The target is acylphosphatase, with the sequence: MSDRPCRRFRVTGRVQGVWFRASTRREAERLGLSGRAVNLADGSVEVVAAGPQAALDALAAWLRRGPPMARVESVDAEDHPDPGMQGFETG

The starting minibinder was: SNAEIKFFRKQAKYSVKFLRKFAREVGRRKGISVDKFLKEIDKLEKKLKKVLKKAKKMKNPKKFLYKKASEGDDDSDDLYDKIKRAR

The two are predicted to dock like this:
């Protein structure tokens, strides 16, 4: 049973087609986080990340800025059950 | 600007390296040949290097790089999906 801290982020703005998911995976790997980043039909990106609280805080801060070509308008965060992923996927 | 070129270069390098590593991992785990995926990744790498070469010659490459980043993001995502679903 996985008890790692886990958060779900919903990121809005100009966040698809700018390598947001791949950049998030790269940042998550650097921070030691597992999870996923997925393009949603409404143009937003969903990020679910699991790992240490300090790493989740760092990821949250990074998401508010995003990669240079993105324009992040909002980041909404909530606690989320840990899905038990070992790596970081994109979709 | 220089920030967009730097980001594009760094992200293109990362994406190609990641895709190669992922393809080889999937091939090992599933016991399948990944040669066709490695060739597709090589083509993507050449395409992305060509974009960078052109952008460096442009006076104002920002709009060009946004368009090419969108294409690169899509191409990388499509290839990732193909590899993930390989049989």
């Amino acid at each position: 049973m996985s008890d790692r801290p886990c958060r779900r982020f919903r990121v809005t703005g100009r966040v698809q087609g700018v390598w947001f998911r791949a950049s998030t995976r790269r940042e998550a790997e650097r921070l030691g986080l597992s999870g996923r980043a997925v393009n949603l039909a409404d143009g937003s990106v969903e990020v679910v990340a699991a790992g240490p609280q300090a790493a989740l805080d760092a990821l949250a801060a990074w998401l508010r800025r995003g990669p240079p070509m993105a324009r992040v308008e909002s980041v909404d965060a909530e606690d989320h059950p840990d899905p038990g992923m070992q790596g970081f996927e994109t979709g | 600007s220089n920030a967009e070129i730097k980001f594009f270069r760094k992200q293109a390098k990362y994406s190609v390296k990641f895709l190669r590593k992922f393809a080889r991992e999937v091939g090992r785990r599933k016991g399948i040949s990944v040669d066709k995926f490695l060739k597709e990744i090589d083509k993507l790498e050449k395409k992305l290097k060509k974009v960078l070469k052109k952008a460096k010659k442009m006076k104002n490459p920002k709009k060009f790089l946004y368009k090419k980043a969108s294409e690169g993001d899509d191409d990388s995502d499509d290839l990732y999906d193909k590899i993930k679903r390989a049989r």

All structures and binding outcomes described here were computed, not measured.

Trial 1 made Y14R and D81N. Binder Tyr14 lay against target Arg25 and Arg26 and hydrogen-bonded to Arg25 and Glu29, while Asp81 had no steady partner. Relative to the start, the pair was predicted to disfavor complex formation, so the start remained the working design. The new arginine only grazed target Thr90, and the asparagine found no lasting contact. Replacing an aromatic ring with a positive charge beside two target arginines was the likely cost.

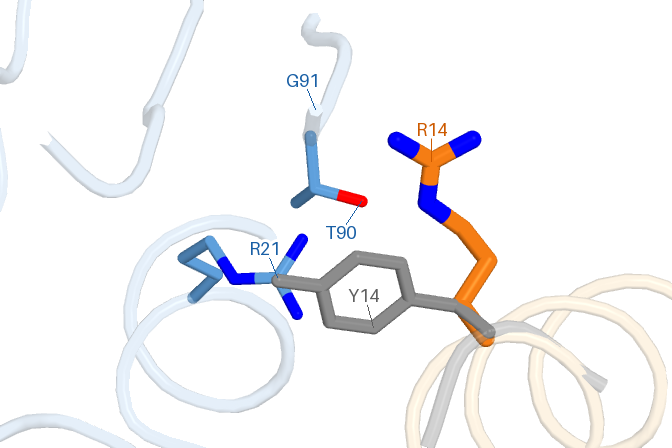
Y14R near target Arg21, Thr90 and Gly91, with the old binder overlaid on the new pose (old side chain gray, new orange, target residues blue). Only one of the repeated predictions is pictured each time, with dashes for its possible hydrogen bonds; some don't hold up in repeat predictions, and the text doesn't count them.

Trial 2 combined F8Y and S70Q. Binder Phe8 rested on target Trp19, and Ser70 met target Gly17 through a hydrogen bond between their backbones. The variant was predicted to be far inferior to the working design. No reliable complex emerged, though the added hydroxyl or the longer glutamine may have crowded this target loop.

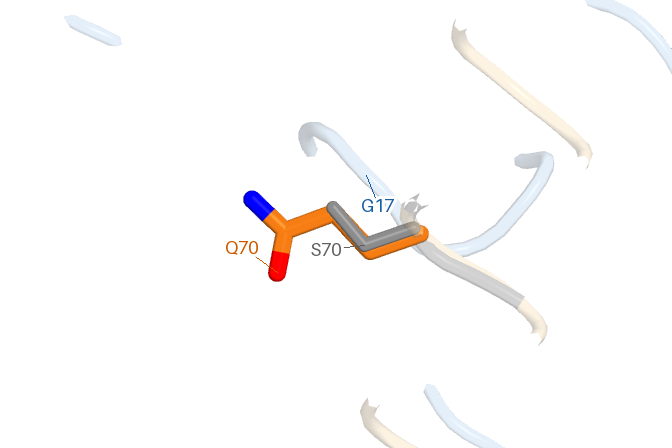
S70Q beside target Gly17, overlaid on the earlier pose.

Trial 3 introduced E4V and L65E. Binder Glu4 leaned on target Met69, which Leu65 only brushed. With these changes, affinity was expected to fall steeply. The binder could not be placed with confidence, leaving the cause open, although a charge in place of leucine might disturb its own helix packing.

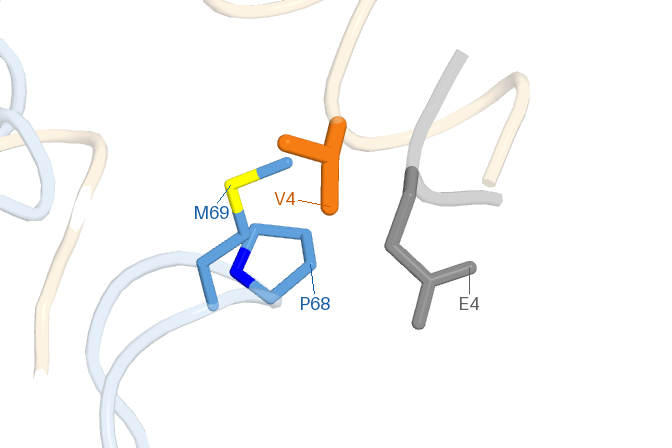
E4V near target Pro68 and Met69, overlaid on the earlier pose.

Trial 4 made K10Y and Q11A in the first helix. Binder Lys10 sat against the similarly charged target Arg26, while Gln11 touched target Trp19 and Ala22 and hydrogen-bonded to Ser23. The prediction was that binding went up, and this variant became the working design. Tyr10 lay against target Arg26 and hydrogen-bonded to it, Ala11 kept the Trp19 contact, and binder Tyr14 now reached target Ala22. Relief of charge repulsion and a closer fit probably helped, but the two changes were not separated.

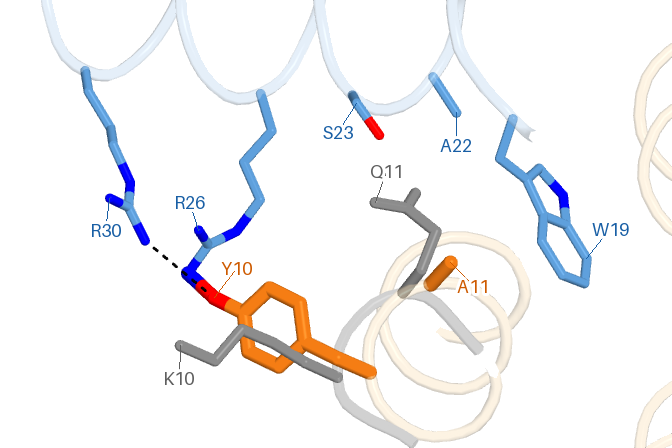
K10Y and Q11A among target Trp19, Ala22, Ser23 and Arg26.

Trial 5 paired Y10E with G72Q. Binder Tyr10 held target Arg26, and Gly72 lay at the edge of target Trp19. The changes were predicted to weaken binding greatly. The binder shifted: Glu10 met target Met69, Gln72 had no steady partner, and binder Phe7 left target Trp19, Pro67 and Pro68. An opposite charge apparently did not guarantee pairing with Arg26.

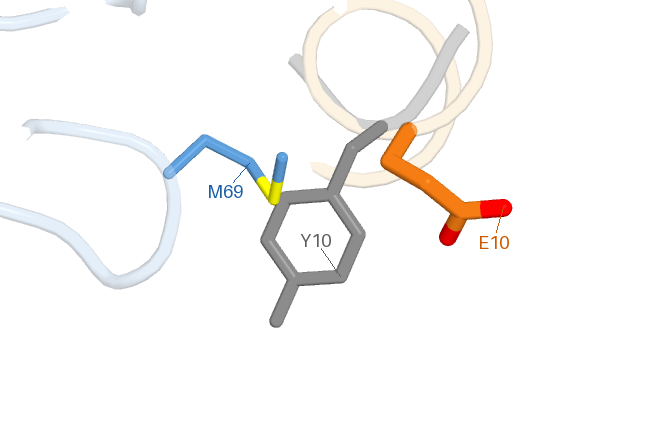
Y10E near target Met69, with the old binder overlaid on the new pose.

Trial 6 made D73L and Y80R. Binder Asp73 hydrogen-bonded to the backbone of target Gly17, Val18 and Trp19 and formed a salt bridge with Arg21, while Tyr80 touched target Thr90. The pair was predicted to disfavor the complex strongly, and no dependable pose was found. A carboxylate suits a loop that presents backbone NH groups beside an arginine, and leucine presumably left these unsatisfied.

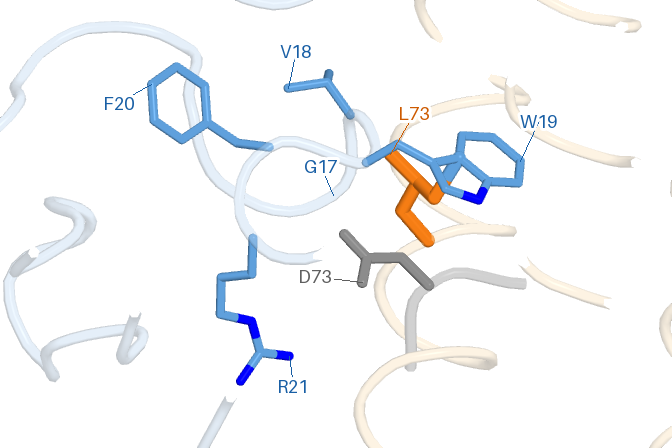
D73L beside the target segment from Gly17 to Arg21.

Trial 7 combined L48H and D73Y. Binder Leu48 reached target Trp19 from the second helix, and Asp73 gripped the backbone of the same loop. As modelled, the variant was far inferior to the working design and had no settled placement. Tyrosine probably could not replace the compact carboxylate, and histidine made a hydrophobic contact more polar.

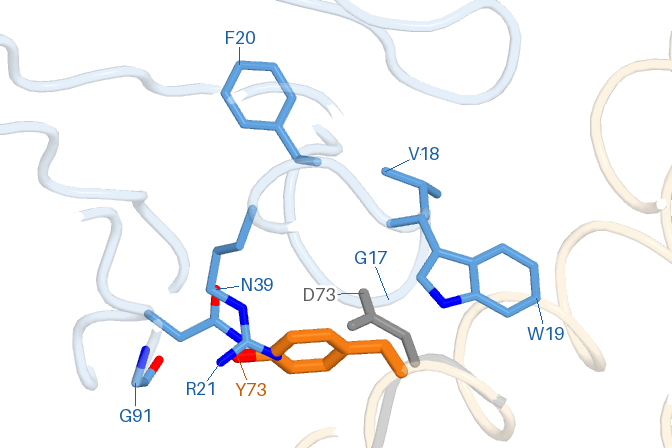
D73Y near target Gly17 to Arg21, Asn39 and Gly91, overlaid on the earlier pose.

Trial 8 introduced F8Y and F18M, at binder phenylalanines touching target Trp19 and Arg25, respectively. Affinity was expected to drop sharply. Both replacements kept their partners, but binder Tyr14 lost its hydrogen bond to target Arg25, and binder Asp77 no longer packed against target Arg21. These modest differences did not readily explain so large a decline.

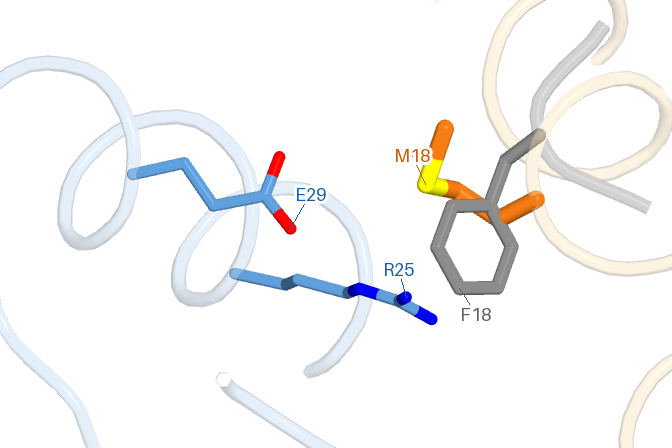
F18M beside target Arg25 and Glu29.

Trial 9 made Y14R and G72A. Binder Tyr14 contacted target Ala22, Arg25, Arg26 and Glu29, while Gly72 skimmed target Trp19. The computed verdict was that binding went far down, with no trustworthy pose. As in trial 1, arginine probably suited this arginine-rich target helix poorly, though the added methyl at position 72 may also have mattered.

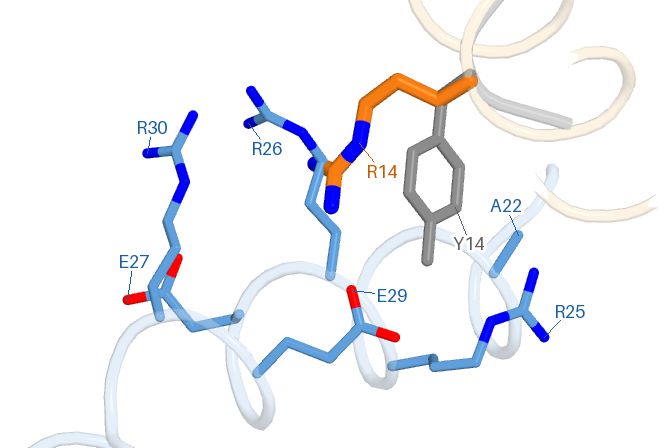
Y14R near target Ala22, Arg25, Arg26 and Glu29, overlaid on the earlier pose.

Trial 10 paired Y10L with A69S. Binder Tyr10 hydrogen-bonded to target Arg26, and Ala69 nestled against target Trp19 and Met69. The changes were predicted to weaken binding severely, and the complex was poorly defined. Leucine could not supply that hydrogen bond, and serine brought a hydroxyl to a nonpolar spot, so either may have contributed.

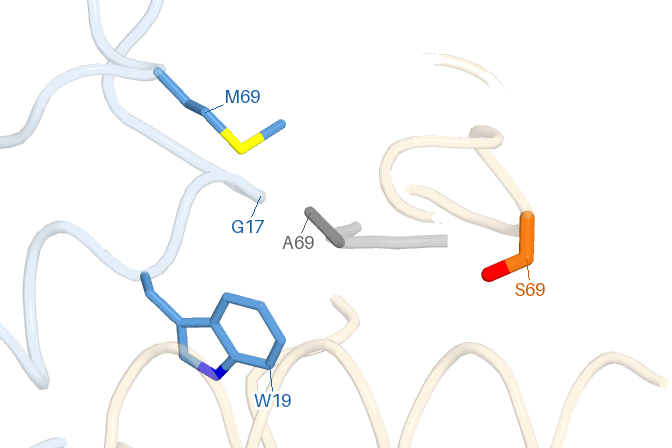
A69S near target Gly17, Trp19 and Met69, overlaid on the earlier pose.

Trial 11 made F7L and Y66R. Binder Phe7 spanned target Trp19, Pro67, Pro68 and Met69, while Tyr66 covered target Val18 and Met69 and hydrogen-bonded to the latter's backbone. Relative to the working design, complex formation was predicted to be much less favorable. Leu7 retained only Pro68, and Arg66 lay against the positively charged target Arg14. Lost aromatic coverage and repulsion likely outweighed the contacts gained elsewhere.

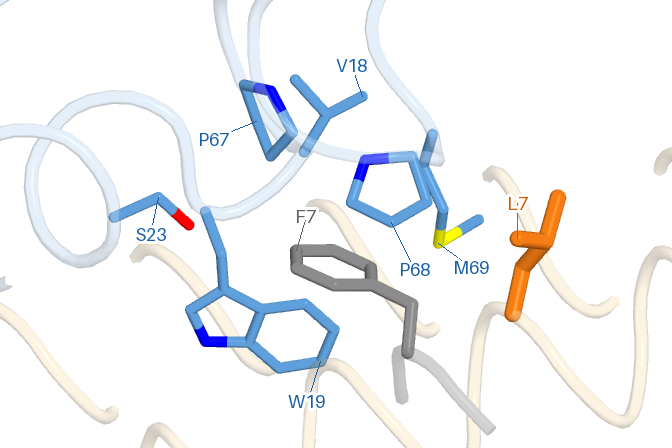
F7L among target Trp19, Pro67, Pro68 and Met69.

Trial 12 combined A11M and Y14R. Binder Ala11 touched target Trp19, and Tyr14 lay along the target helix from Ala22 to Glu29. The variant was predicted to be inferior to the working design. Met11 reached target Trp19 and Ala22, but binder Leu48 lost Trp19, and the new arginine sat near target Arg26. Repulsion in place of ring packing was again a plausible cause.

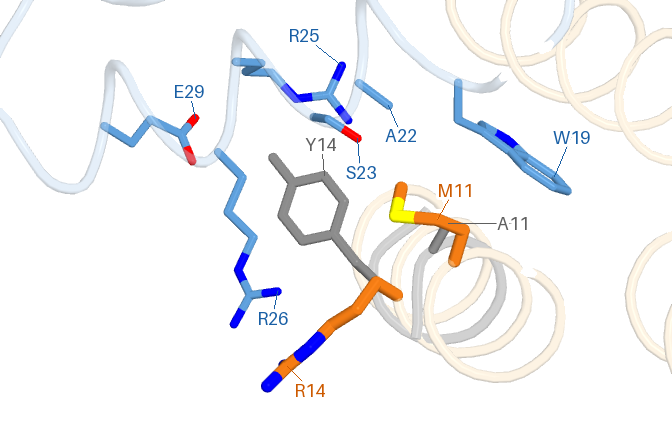
A11M and Y14R near target Trp19, Ala22, Arg25 and Arg26.

Trial 13 introduced Y10Q and D73V. Binder Tyr10 engaged target Arg26, and Asp73 held target Arg21 and the backbone from Gly17 to Trp19. Affinity was expected to decrease greatly, and no convincing arrangement appeared. Valine, like leucine before it, presumably failed to supply the aspartate's polar bonds, while the glutamine's share remained unknown.

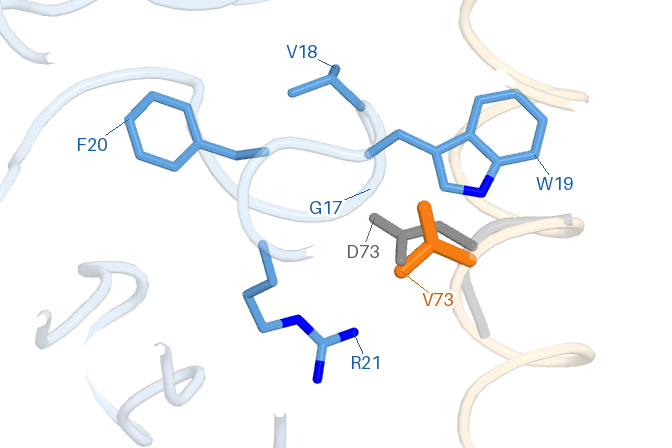
D73V beside target Gly17 to Arg21, overlaid on the earlier pose.

Trial 14 made A69M and S70H. Binder Ala69 fitted against target Trp19 and Met69, and Ser70 against target Gly17. The prediction put binding far lower and left the pose uncertain. The third helix approached the target backbone closely here, so larger side chains probably lacked room.

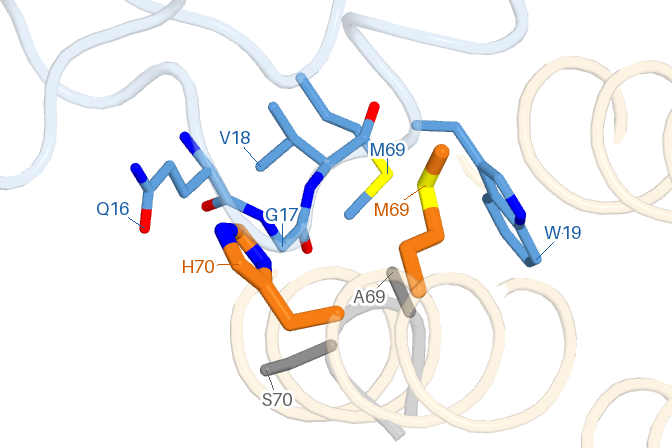
A69M and S70H near target Gln16 to Trp19 and Met69, overlaid on the earlier pose.

Trial 15 paired F18Q with L48Y. Binder Phe18 rested on target Arg25, and Leu48 on target Trp19. The changes were predicted to weaken binding drastically, with no secure placement of the binder. Glutamine may have offered the arginine too little surface, or tyrosine may have crowded the tryptophan.

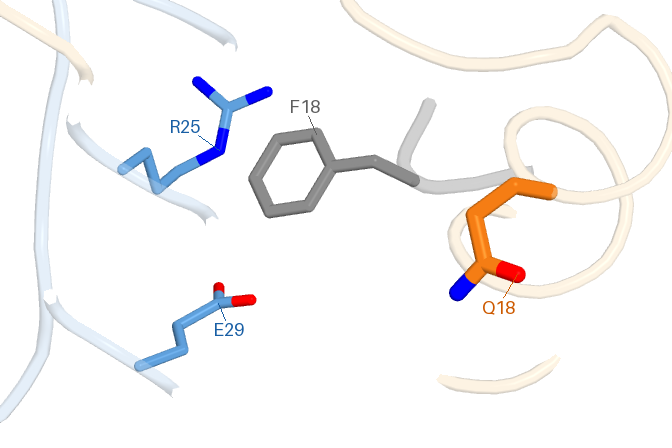
F18Q near target Arg25 and Glu29, overlaid on the earlier pose.

Trial 16 made Y14F and D81N. Binder Tyr14 lay on the target helix and hydrogen-bonded to its Arg25 and Glu29, while Asp81 had no steady partner. The pair was predicted to favor complex formation strongly, and both changes joined the working design. Phe14 gave up those hydrogen bonds and settled on target Ala22, Ser23 and Arg26, while Asn81 bonded to the backbone of target Thr90. Binder Asp74 gained a salt bridge to target Arg21, and binder Ser76 and Asp77 gained hydrogen bonds to target Trp19 and Thr90, respectively. The ring apparently mattered more than its hydroxyl, and removing a negative charge may have eased the approach to the target's C-terminal strand. D81N had also appeared in trial 1, so it did not ensure a gain by itself.

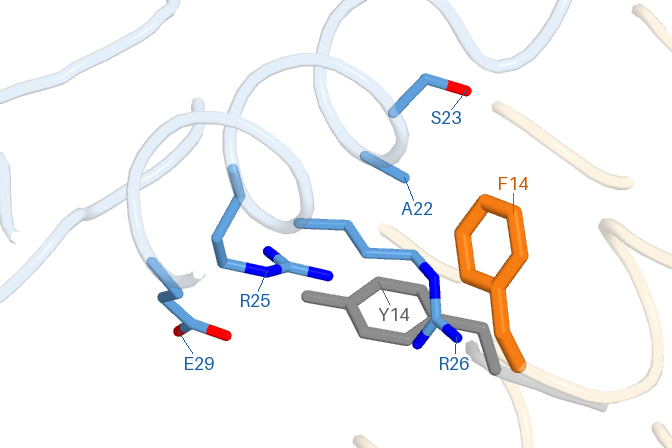
Y14F among target Ala22, Ser23, Arg25, Arg26 and Glu29.

Trial 17 combined Y66Q and D73E. Binder Tyr66 now contacted target Arg14, Val18 and Met69, and Asp73 still held the Trp19 loop and Arg21. The variant was computed to be far inferior to the working design. Gln66 only grazed target Arg14 and Gly17. Glu73 kept the backbone bonds and salt bridge, but binder Ser15 and Ser76 lost their bonds to target Trp19, and Asp74 lost target Arg21. The missing ring, or a longer acid nudging the helices, could have been responsible.

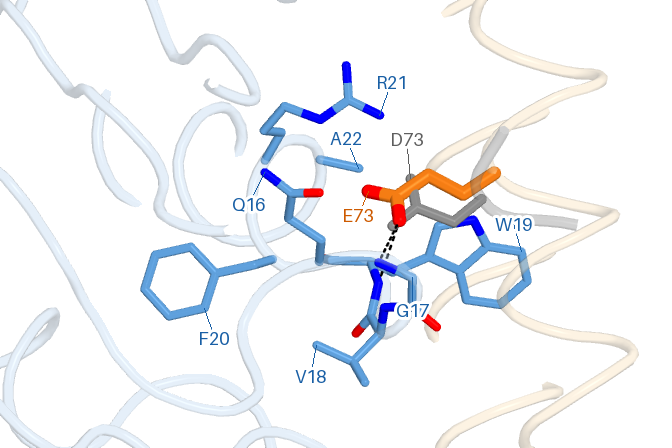
D73E beside the target segment from Gln16 to Ala22.

Trial 18 introduced S15M and F18D. Binder Ser15 hydrogen-bonded to target Trp19, and Phe18 lay against target Arg25. Affinity was expected to fall a long way. Met15 touched Trp19 without the hydrogen bond, and Asp18 formed a salt bridge with Arg25 but sat near target Glu29. Binder Asp73 also lost its bond to target Val18. A salt bridge beside a like charge seemingly could not repay these losses.

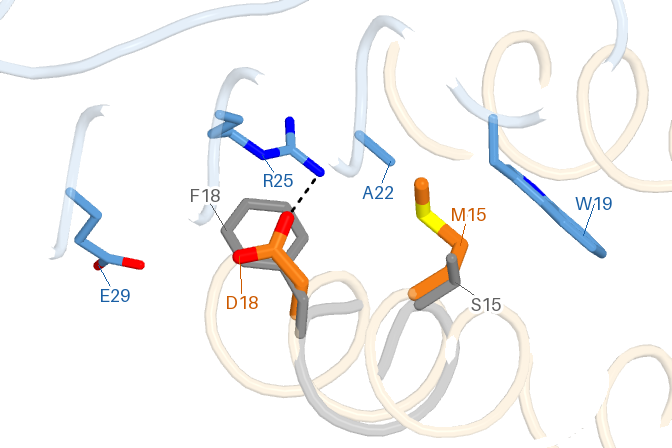
S15M and F18D near target Trp19, Ala22, Arg25 and Glu29.

Trial 19 made Y66L and G72I. Binder Tyr66 both packed and hydrogen-bonded against target Arg14 and Met69, while Gly72 scarcely reached target Trp19. The changes were predicted to weaken binding greatly, and no reliable complex resulted. Leucine lacked the ring and hydroxyl, and isoleucine may have been too bulky beside the tryptophan.

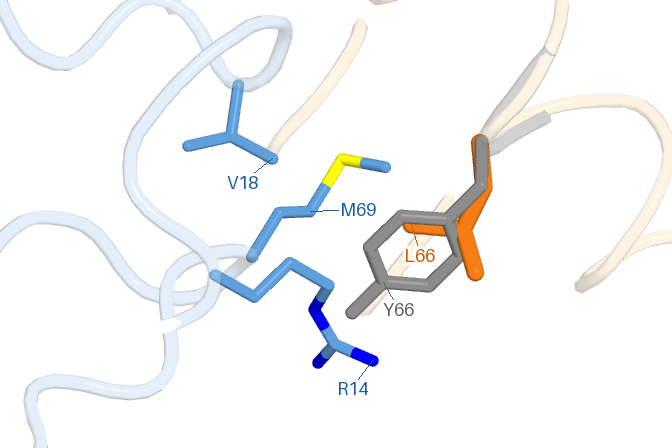
Y66L near target Arg14, Val18 and Met69, overlaid on the earlier pose.

The best design came from trial 16 and carried K10Y, Q11A, Y14F and D81N. It was predicted to bind far better than the start, with a confidently modelled interface.

Its sequence was: SNAEIKFFRYAAKFSVKFLRKFAREVGRRKGISVDKFLKEIDKLEKKLKKVLKKAKKMKNPKKFLYKKASEGDDDSDDLYNKIKRAR

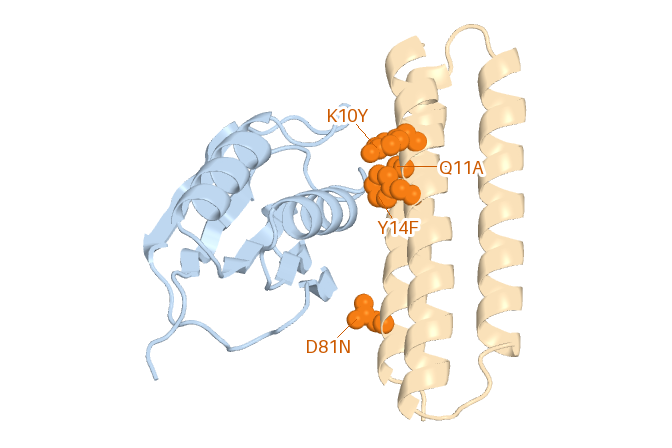
The final complex, with the target pale blue, the binder pale orange and side chains that differ from the start as orange spheres.

The predictions favored a binder that surrounded target Trp19 and Met69 with nonpolar surface from Phe7, Phe8, Leu48 and Tyr66, keeping small residues at binder positions 11, 15, 69, 70 and 72. Binder Asp73 anchored the target loop's backbone and, with Asp74 and Asp77, paired with target Arg21. Along the target helix bearing Arg25 and Arg26, the preference was for aromatic rings at binder positions 10, 14 and 18, while binder Tyr80 and a neutral Asn81 met target Thr90. Because the changes came in pairs, these individual preferences remained inferences. Taken together, the predictions argued against placing positive charges opposite the target's arginines, giving up aromatic rings, adding bulk near the Trp19 loop and replacing Asp73.